# Designing a minibinder for a Yersiniaceae prophage protein

The target is a prophage protein from Yersiniaceae, or possibly one domain of it.

Target sequence: MRKSEMTAVMSTLQQAQRASAVIRALRHSWVEIPGHEVELLLEMSSEYADSATECLINLSGEEVSHG

Starting binder sequence: MSRLKKIFPGASEEDLKRFLRLFERLIRGLKKQIRNIYSAPKALFDSGSEEKKDDPEERKKAKKKYLDKVGKKADEENEELVREIKELIEKMAA

Predicted structure:
């Protein structure tokens, strides 16, 4: 089996975990961070969550490969 | 579904569907937390009491308390979902 397919599964989980870590760090510190930086960190976590969504759609897709 | 079947050929269809549901729940919860931090929590507006927060410092304290409360619950759910997903991956890869 392709190692890249398992890597795709683990990468999907990693992207979600990265979003979670940024969210948790931001929640603990947002009161002390300038609003512009809060917005940047929120965008970062959103990008990780969107990446996880895209990866999950690819894993669930019905694109047939003929090998 | 077909890519997941290629990765985990011995996995049952039920396990593959549960994997997708758990992951979707995890991502949905993360996006909800992002939204909660970005905007004022609706619960503060729905209190309906005369104890409106006239003082900016009191509003900040109330928002922090709310976010801390819901954040603890969200962190616990996220940790459980990640654990269940990892266990399911190991089961399907076995």
């Amino acid at each position: 089996m392709r190692k890249s397919e398992m890597t795709a599964v683990m990468s999907t989980l990693q992207q979600a975990q990265r979003a979670s870590a940024v969210i948790r760090a931001l929640r603990h510190s947002w009161v002390e961070i300038p609003g512009h930086e809060v917005e940047l960190l929120l965008e970062m976590s959103s990008e990780y969550a969107d990446s996880a969504t895209e990866c999950l759609i690819n894993l669930s897709g019905e694109e047939v490969s003929h090998g | 579904m077909s890519r997941l079947k290629k990765i985990f050929p011995g996995a049952s269809e039920e396990d593959l569907k549960r994997f997708l549901r758990l992951f979707e729940r995890l991502i949905r919860g993360l996006k909800k937390q992002i939204r909660n931090i970005y905007s004022a929590p609706k619960a503060l507006f729905d209190s309906g009491s005369e104890e409106k927060k006239d003082d900016p410092e009191e509003r900040k304290k109330a928002k922090k308390k709310y976010l801390d409360k819901v954040g603890k619950k969200a962190d616990e759910e996220n940790e459980e979902l990640v654990r269940e997903i990892k266990e399911l991956i190991e089961k399907m890869a076995a």

All structures and binding effects described here are predicted by computation, and none has been measured in a laboratory.

Step 1. What does G71W, in helix 4 of the starting binder, do? Prediction: affinity rises. Glycine only grazes target R27, whereas tryptophan lies against target I23, L26, R27 and W30 and hydrogen-bonds to the I23 backbone. The broad ring probably covers a largely nonpolar patch that glycine leaves bare. This design becomes the incumbent, the best so far and the basis for further mutations.

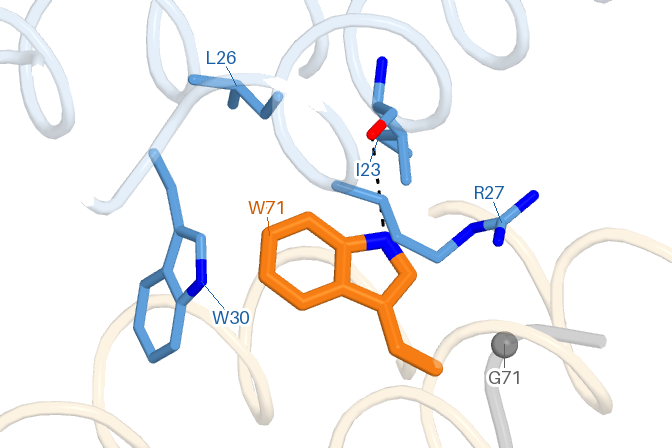
G71W beside target I23, L26, R27 and W30, with the old side chain in gray, the new one in orange and target residues in blue. Here and below, any dashes link polar atoms that lie close in one sampled model; the discussion ignores those that don't recur across predictions.

Step 2. How does W71G/V82I, both in helix 4, compare with the incumbent? Prediction: affinity falls. Binder position 82 touches target Q17 as either valine or isoleucine, but glycine at 71 gives up the ring's contacts with target I23, L26 and W30. That reversal of step 1 is the likely cause, and the incumbent stays.

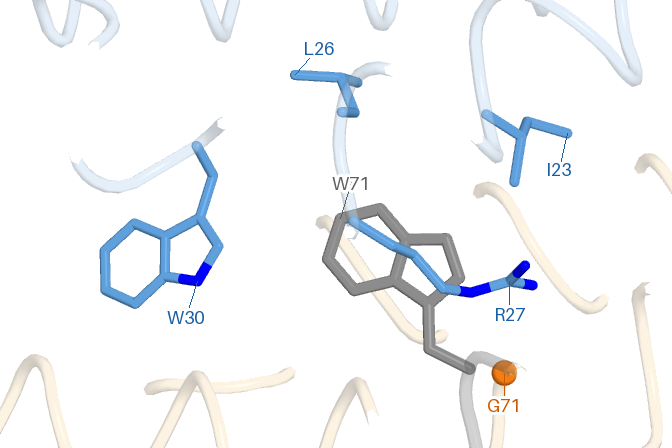
W71G with target I23, L26, R27 and W30.

Step 3. What happens when R28D in helix 2 accompanies W71G? Prediction: the pair lowers affinity. Binder position 28 has no lasting target contact with either charge, while the patch under the tryptophan is again uncovered. The shared mutation in steps 2 and 3 points to W71, which is retained.

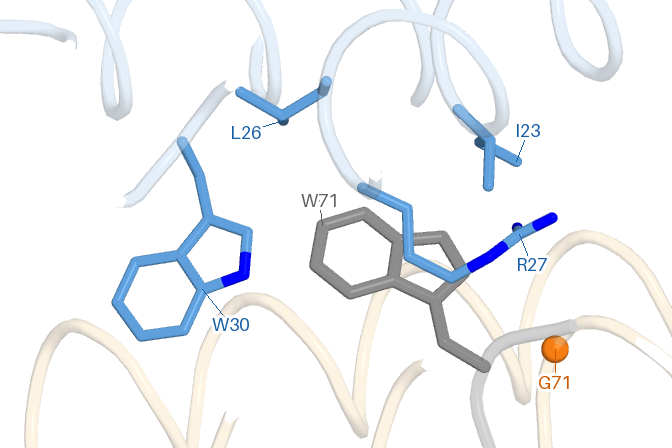
W71G near target I23, L26, R27 and W30.

Step 4. How does I27R/N78D, spanning helices 2 and 4, fare? Prediction: affinity falls sharply. Binder I27 rests against target A52 and L56, and arginine meets T53 instead. Position 78 only brushes target S20 before and after. Placing a charge on a nonpolar surface is a plausible cost, though the mutations are not tested separately. Neither is kept.

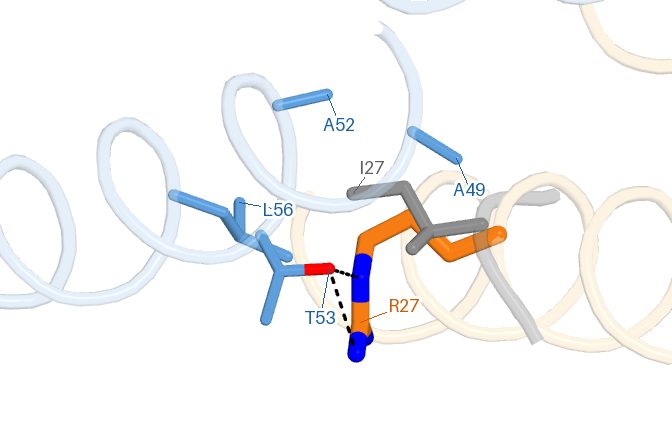
I27R with target A49, A52, T53 and L56.

Step 5. What follows from F45E/K72E, in helices 2 and 4? Prediction: there is a large fall in affinity. Binder K72 lies along target R27, which glutamate scarcely reaches despite its complementary charge. Position 45 has no persistent target contact in either form, so any cost there might come through the binder's own fold. The contacts cannot apportion the loss, and the incumbent stands.

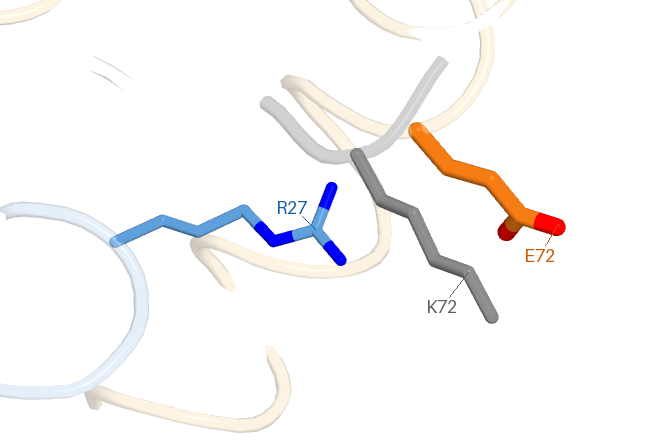
K72E next to target R27.

Step 6. What is the effect of D46S/V82I, also in helices 2 and 4? Prediction: affinity is essentially unchanged. Binder position 46 makes no stable target contact, and isoleucine at 82 meets target Q17 just as valine does. The extra methyl group seems to add little, which supports blaming W71G in step 2. The pair is not adopted.

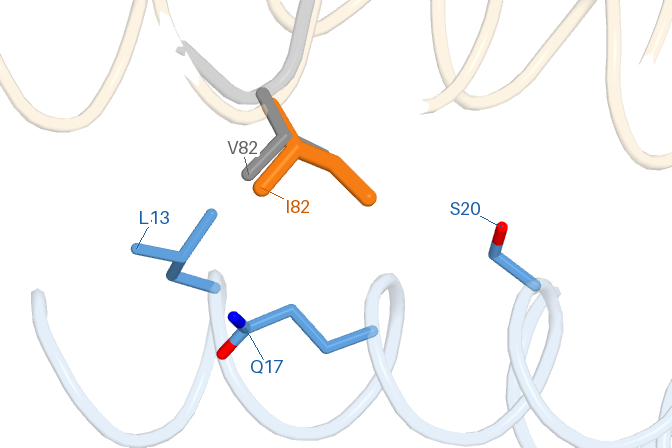
V82I with target L13, Q17 and S20.

Step 7. What does S2H do at the start of helix 1? Prediction: affinity holds about level. Serine hydrogen-bonds to the backbone of target E63, while histidine merely skims target S60. A bond between the ends of two chains may be too exposed to matter much. The incumbent keeps S2.

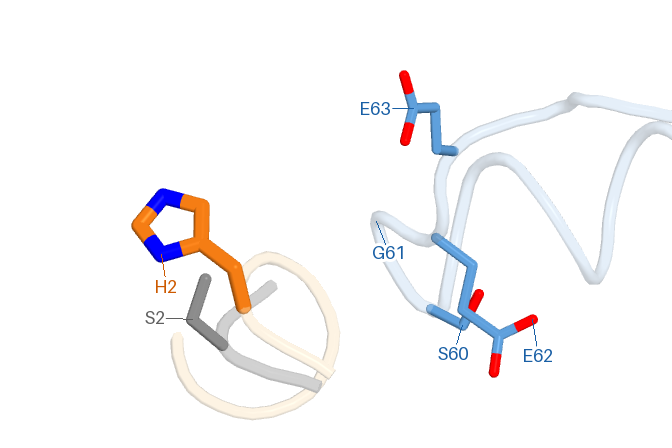
S2H near target S60, G61, E62 and E63.

Step 8. How does the binder respond to F23L/W71S, in helices 2 and 4? Prediction: affinity falls. Leucine keeps phenylalanine's contacts with target T12 and L56 but misses L13. Serine only grazes target I23 and R27, where tryptophan covers a whole patch. Both smaller side chains may contribute, although the earlier losses of W71 suggest it could suffice alone. Both mutations are discarded.

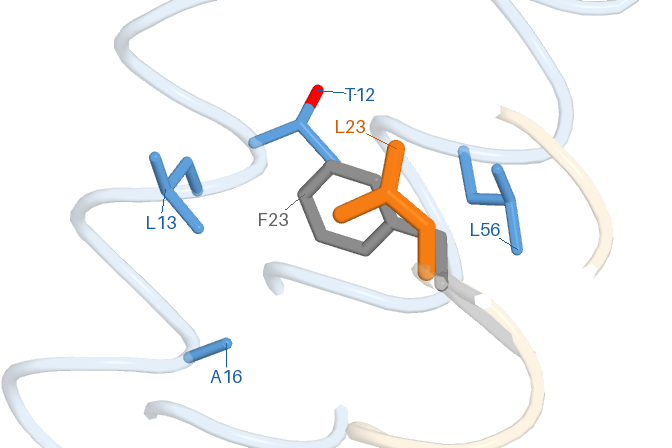
F23L with target T12, L13, A16 and L56.

Step 9. What about Q33Y in helix 2? Prediction: affinity drops steeply. Glutamine and tyrosine both touch target I23, but binder W71 loses its hydrogen bond to that residue, and binder K72 and D75 lose contact with target R27 and R24, respectively. The bulky ring may disturb how neighboring helix 4 sits on the target. Q33 stays.

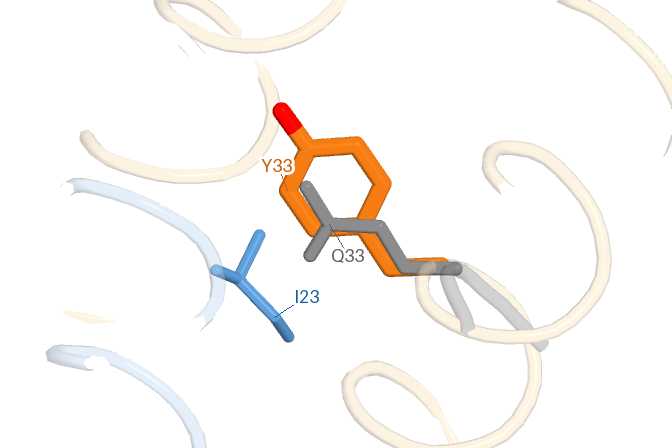
Q33Y beside target I23.

Step 10. Where does K6R/F23M, in helices 1 and 2, leave the design? Prediction: affinity rises. Binder position 6 has no regular target partner either way, and methionine touches the same target T12, L13 and L56 as phenylalanine. A flexible nonpolar chain may fit there more comfortably, but the contacts do not explain the gain, and neither mutation can be credited alone. Both enter the new incumbent.

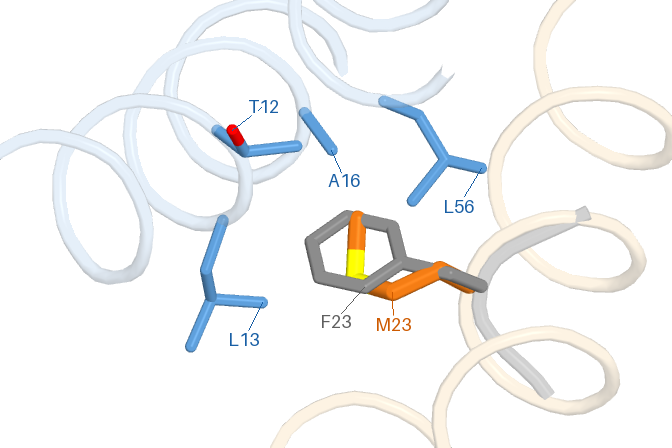
F23M with target T12, L13, A16 and L56.

Step 11. What comes of K31Y/Q33R, both in helix 2? Prediction: affinity goes down. Tyrosine hydrogen-bonds to target A49, D50 and T53 but forfeits lysine's salt bridge to D50. Arginine stays against target I23 and adds a hydrogen bond to S20, while binder W71 loses touch with I23. The new bonds apparently fail to cover these losses, and the incumbent remains.

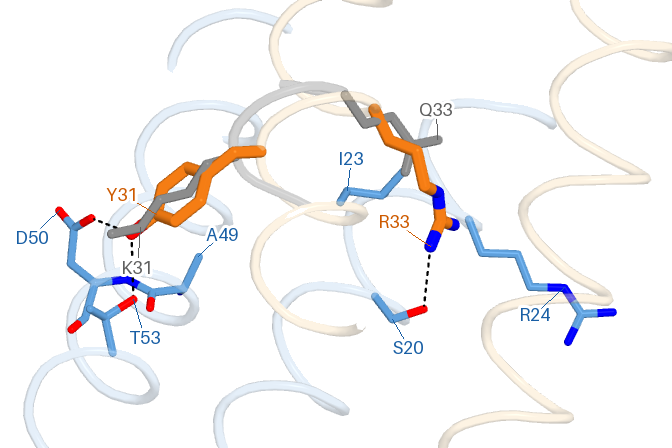
K31Y/Q33R with target S20, I23, R24, A49, D50 and T53.

Step 12. How does I37Y/P41N, further along helix 2, perform? Prediction: affinity shows no clear change. Tyrosine keeps isoleucine's contacts with target W30 and L42 and adds I23. Asparagine trades proline's contact with target W30 for V38 and a hydrogen bond to the G35 backbone. The mutations could each be neutral or could cancel, and the pair is not carried forward.

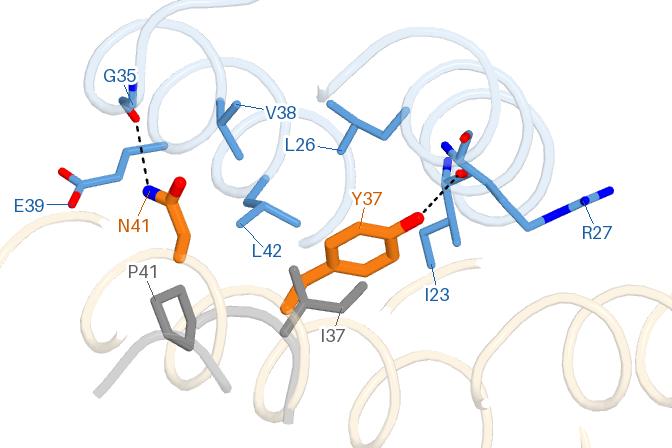
I37Y/P41N with target I23, L26, R27, G35, V38, E39 and L42.

Step 13. What does K31Y do by itself? Prediction: it lowers affinity. As in step 11, tyrosine forms hydrogen bonds around target A49, D50 and T53, but a neutral side chain cannot replace the salt bridge to D50. Binder I27 also loses contact with target L56. The site appears to prefer lysine's charge and slimmer shape, so K31 stays.

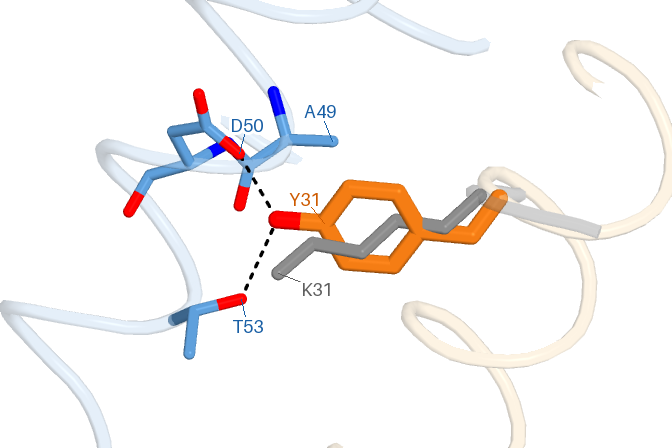
K31Y with target A49, D50 and T53.

Step 14. What is the result of G48A, in a binder loop? Prediction: affinity stays much the same. Neither residue makes sustained contact with the target, so the added methyl group presumably has nothing to bind. The incumbent is unchanged.

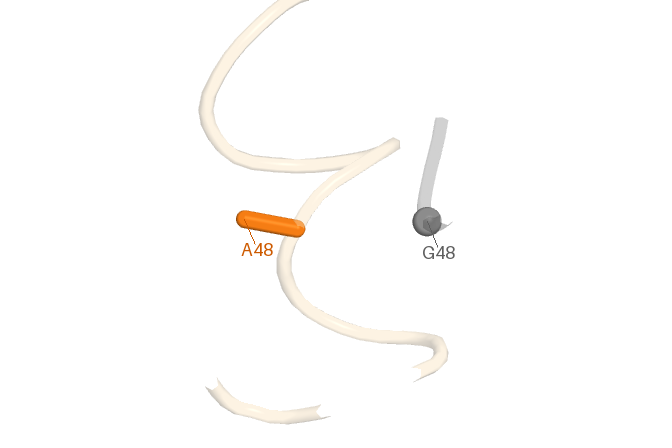
G48A, with the old binder laid onto the new pose and no target residue close enough to draw.

Step 15. What happens with L26G in helix 2? Prediction: affinity falls by a wide margin. Binder L26 sits against target A16, and glycine loses that contact. The salt bridge from binder R3 to target E5 also disappears. Glycine probably both leaves a cavity and loosens a helix that carries much of the interface. The leucine is kept.

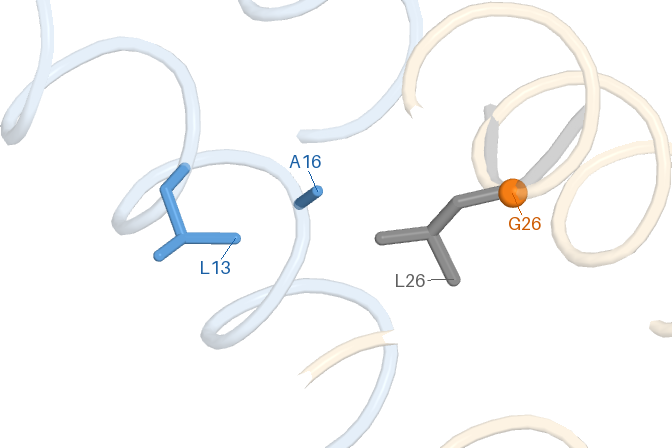
L26G near target L13 and A16.

Step 16. How does E24K/Q33R, both in helix 2, compare? Prediction: affinity falls. Binder position 24 is only in marginal contact with target L56, whatever its charge. Arginine at 33 still touches target I23, but binder W71 loses its hydrogen bond there, as in steps 9 and 11. Larger residues at 33 may fit poorly, though E24K could share the blame. The incumbent stands.

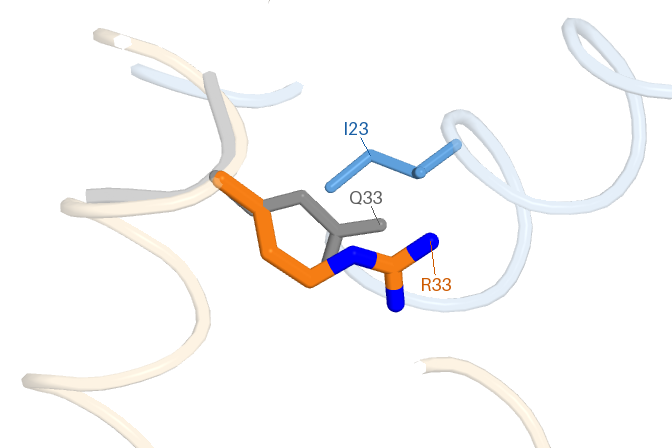
Q33R beside target I23.

Step 17. What do F8L/M23R, in the loop after helix 1 and in helix 2, produce? Prediction: a large fall in affinity results. Leucine loses phenylalanine's contacts with target M6 and V9. Arginine keeps target L56 but abandons T12 and L13. Lost nonpolar contact and a poorly placed charge are both plausible causes, and neither mutation is retained.

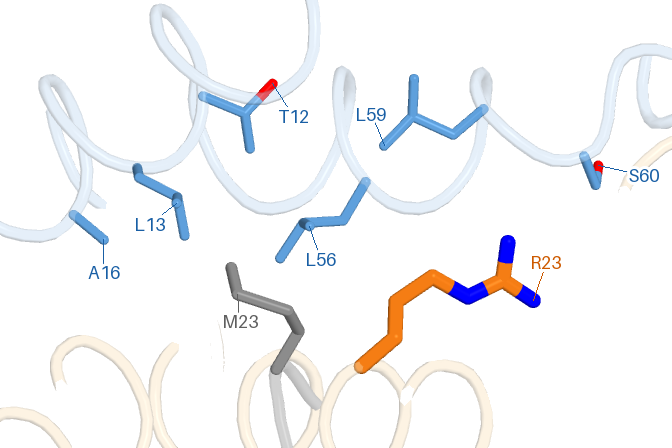
M23R with target T12, L13, A16, L56, L59 and S60.

Step 18. What does I37Y do by itself? Prediction: affinity rises. Tyrosine keeps target W30 and L42 and extends to V38, while binder K60 gains a hydrogen bond to the backbone of target V31. The larger ring seems to fill this nonpolar site better, suggesting that P41N offsets its benefit in step 12. Binder W71 loses its hydrogen bond here too, so that bond is unlikely to explain the earlier falls alone. I37Y joins the incumbent.

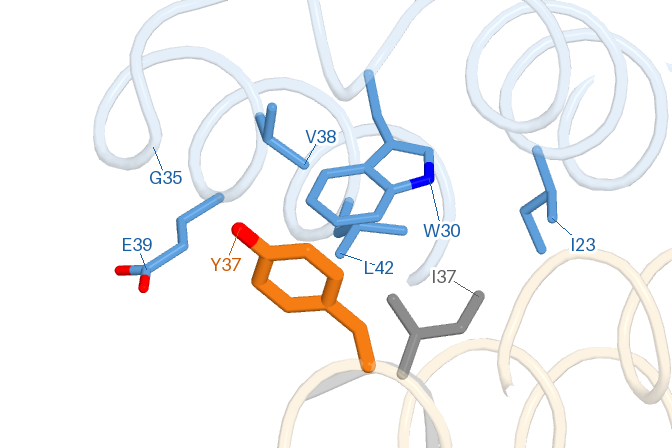
I37Y with target I23, W30, G35, V38, E39 and L42.

The design from step 18 is the best overall. It carries K6R/F23M/I37Y/G71W, has a confidently modelled interface, and is predicted to bind far more strongly than the starting design.

Final binder sequence: MSRLKRIFPGASEEDLKRFLRLMERLIRGLKKQIRNYYSAPKALFDSGSEEKKDDPEERKKAKKKYLDKVWKKADEENEELVREIKELIEKMAA

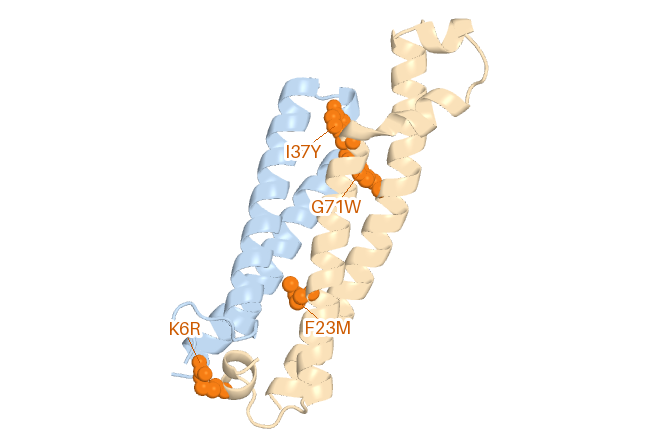
The final complex, with the target in pale blue, the binder in pale orange and side chains that differ from the start as orange spheres.

For this target, the predictions favor broad nonpolar coverage from binder helices 2 and 4. The clearest preferences are for aromatic rings: tryptophan at binder position 71, over target I23, L26 and R27, and tyrosine at 37, against target W30, V38 and L42. They also favor leucine at 26 against target A16, lysine at 31 paired with target D50, and glutamine at 33 beside target I23. Evidence from paired mutations is less certain, but supports methionine at 23 among target T12, L13 and L56, isoleucine at 27 by target A52, phenylalanine at 8 on target M6 and V9, and lysine at 72 along target R27.

The predictions argue against small residues at binder positions 26 and 71, tyrosine at 31 or 33, and probably arginine at 23, 27 or 33. They also suggest keeping P41 alongside Y37. The mutations tried at 2, 46, 48 and 82 offer little, and extra hydrogen bonds are not expected to help when they come at the cost of a salt bridge or a close nonpolar fit.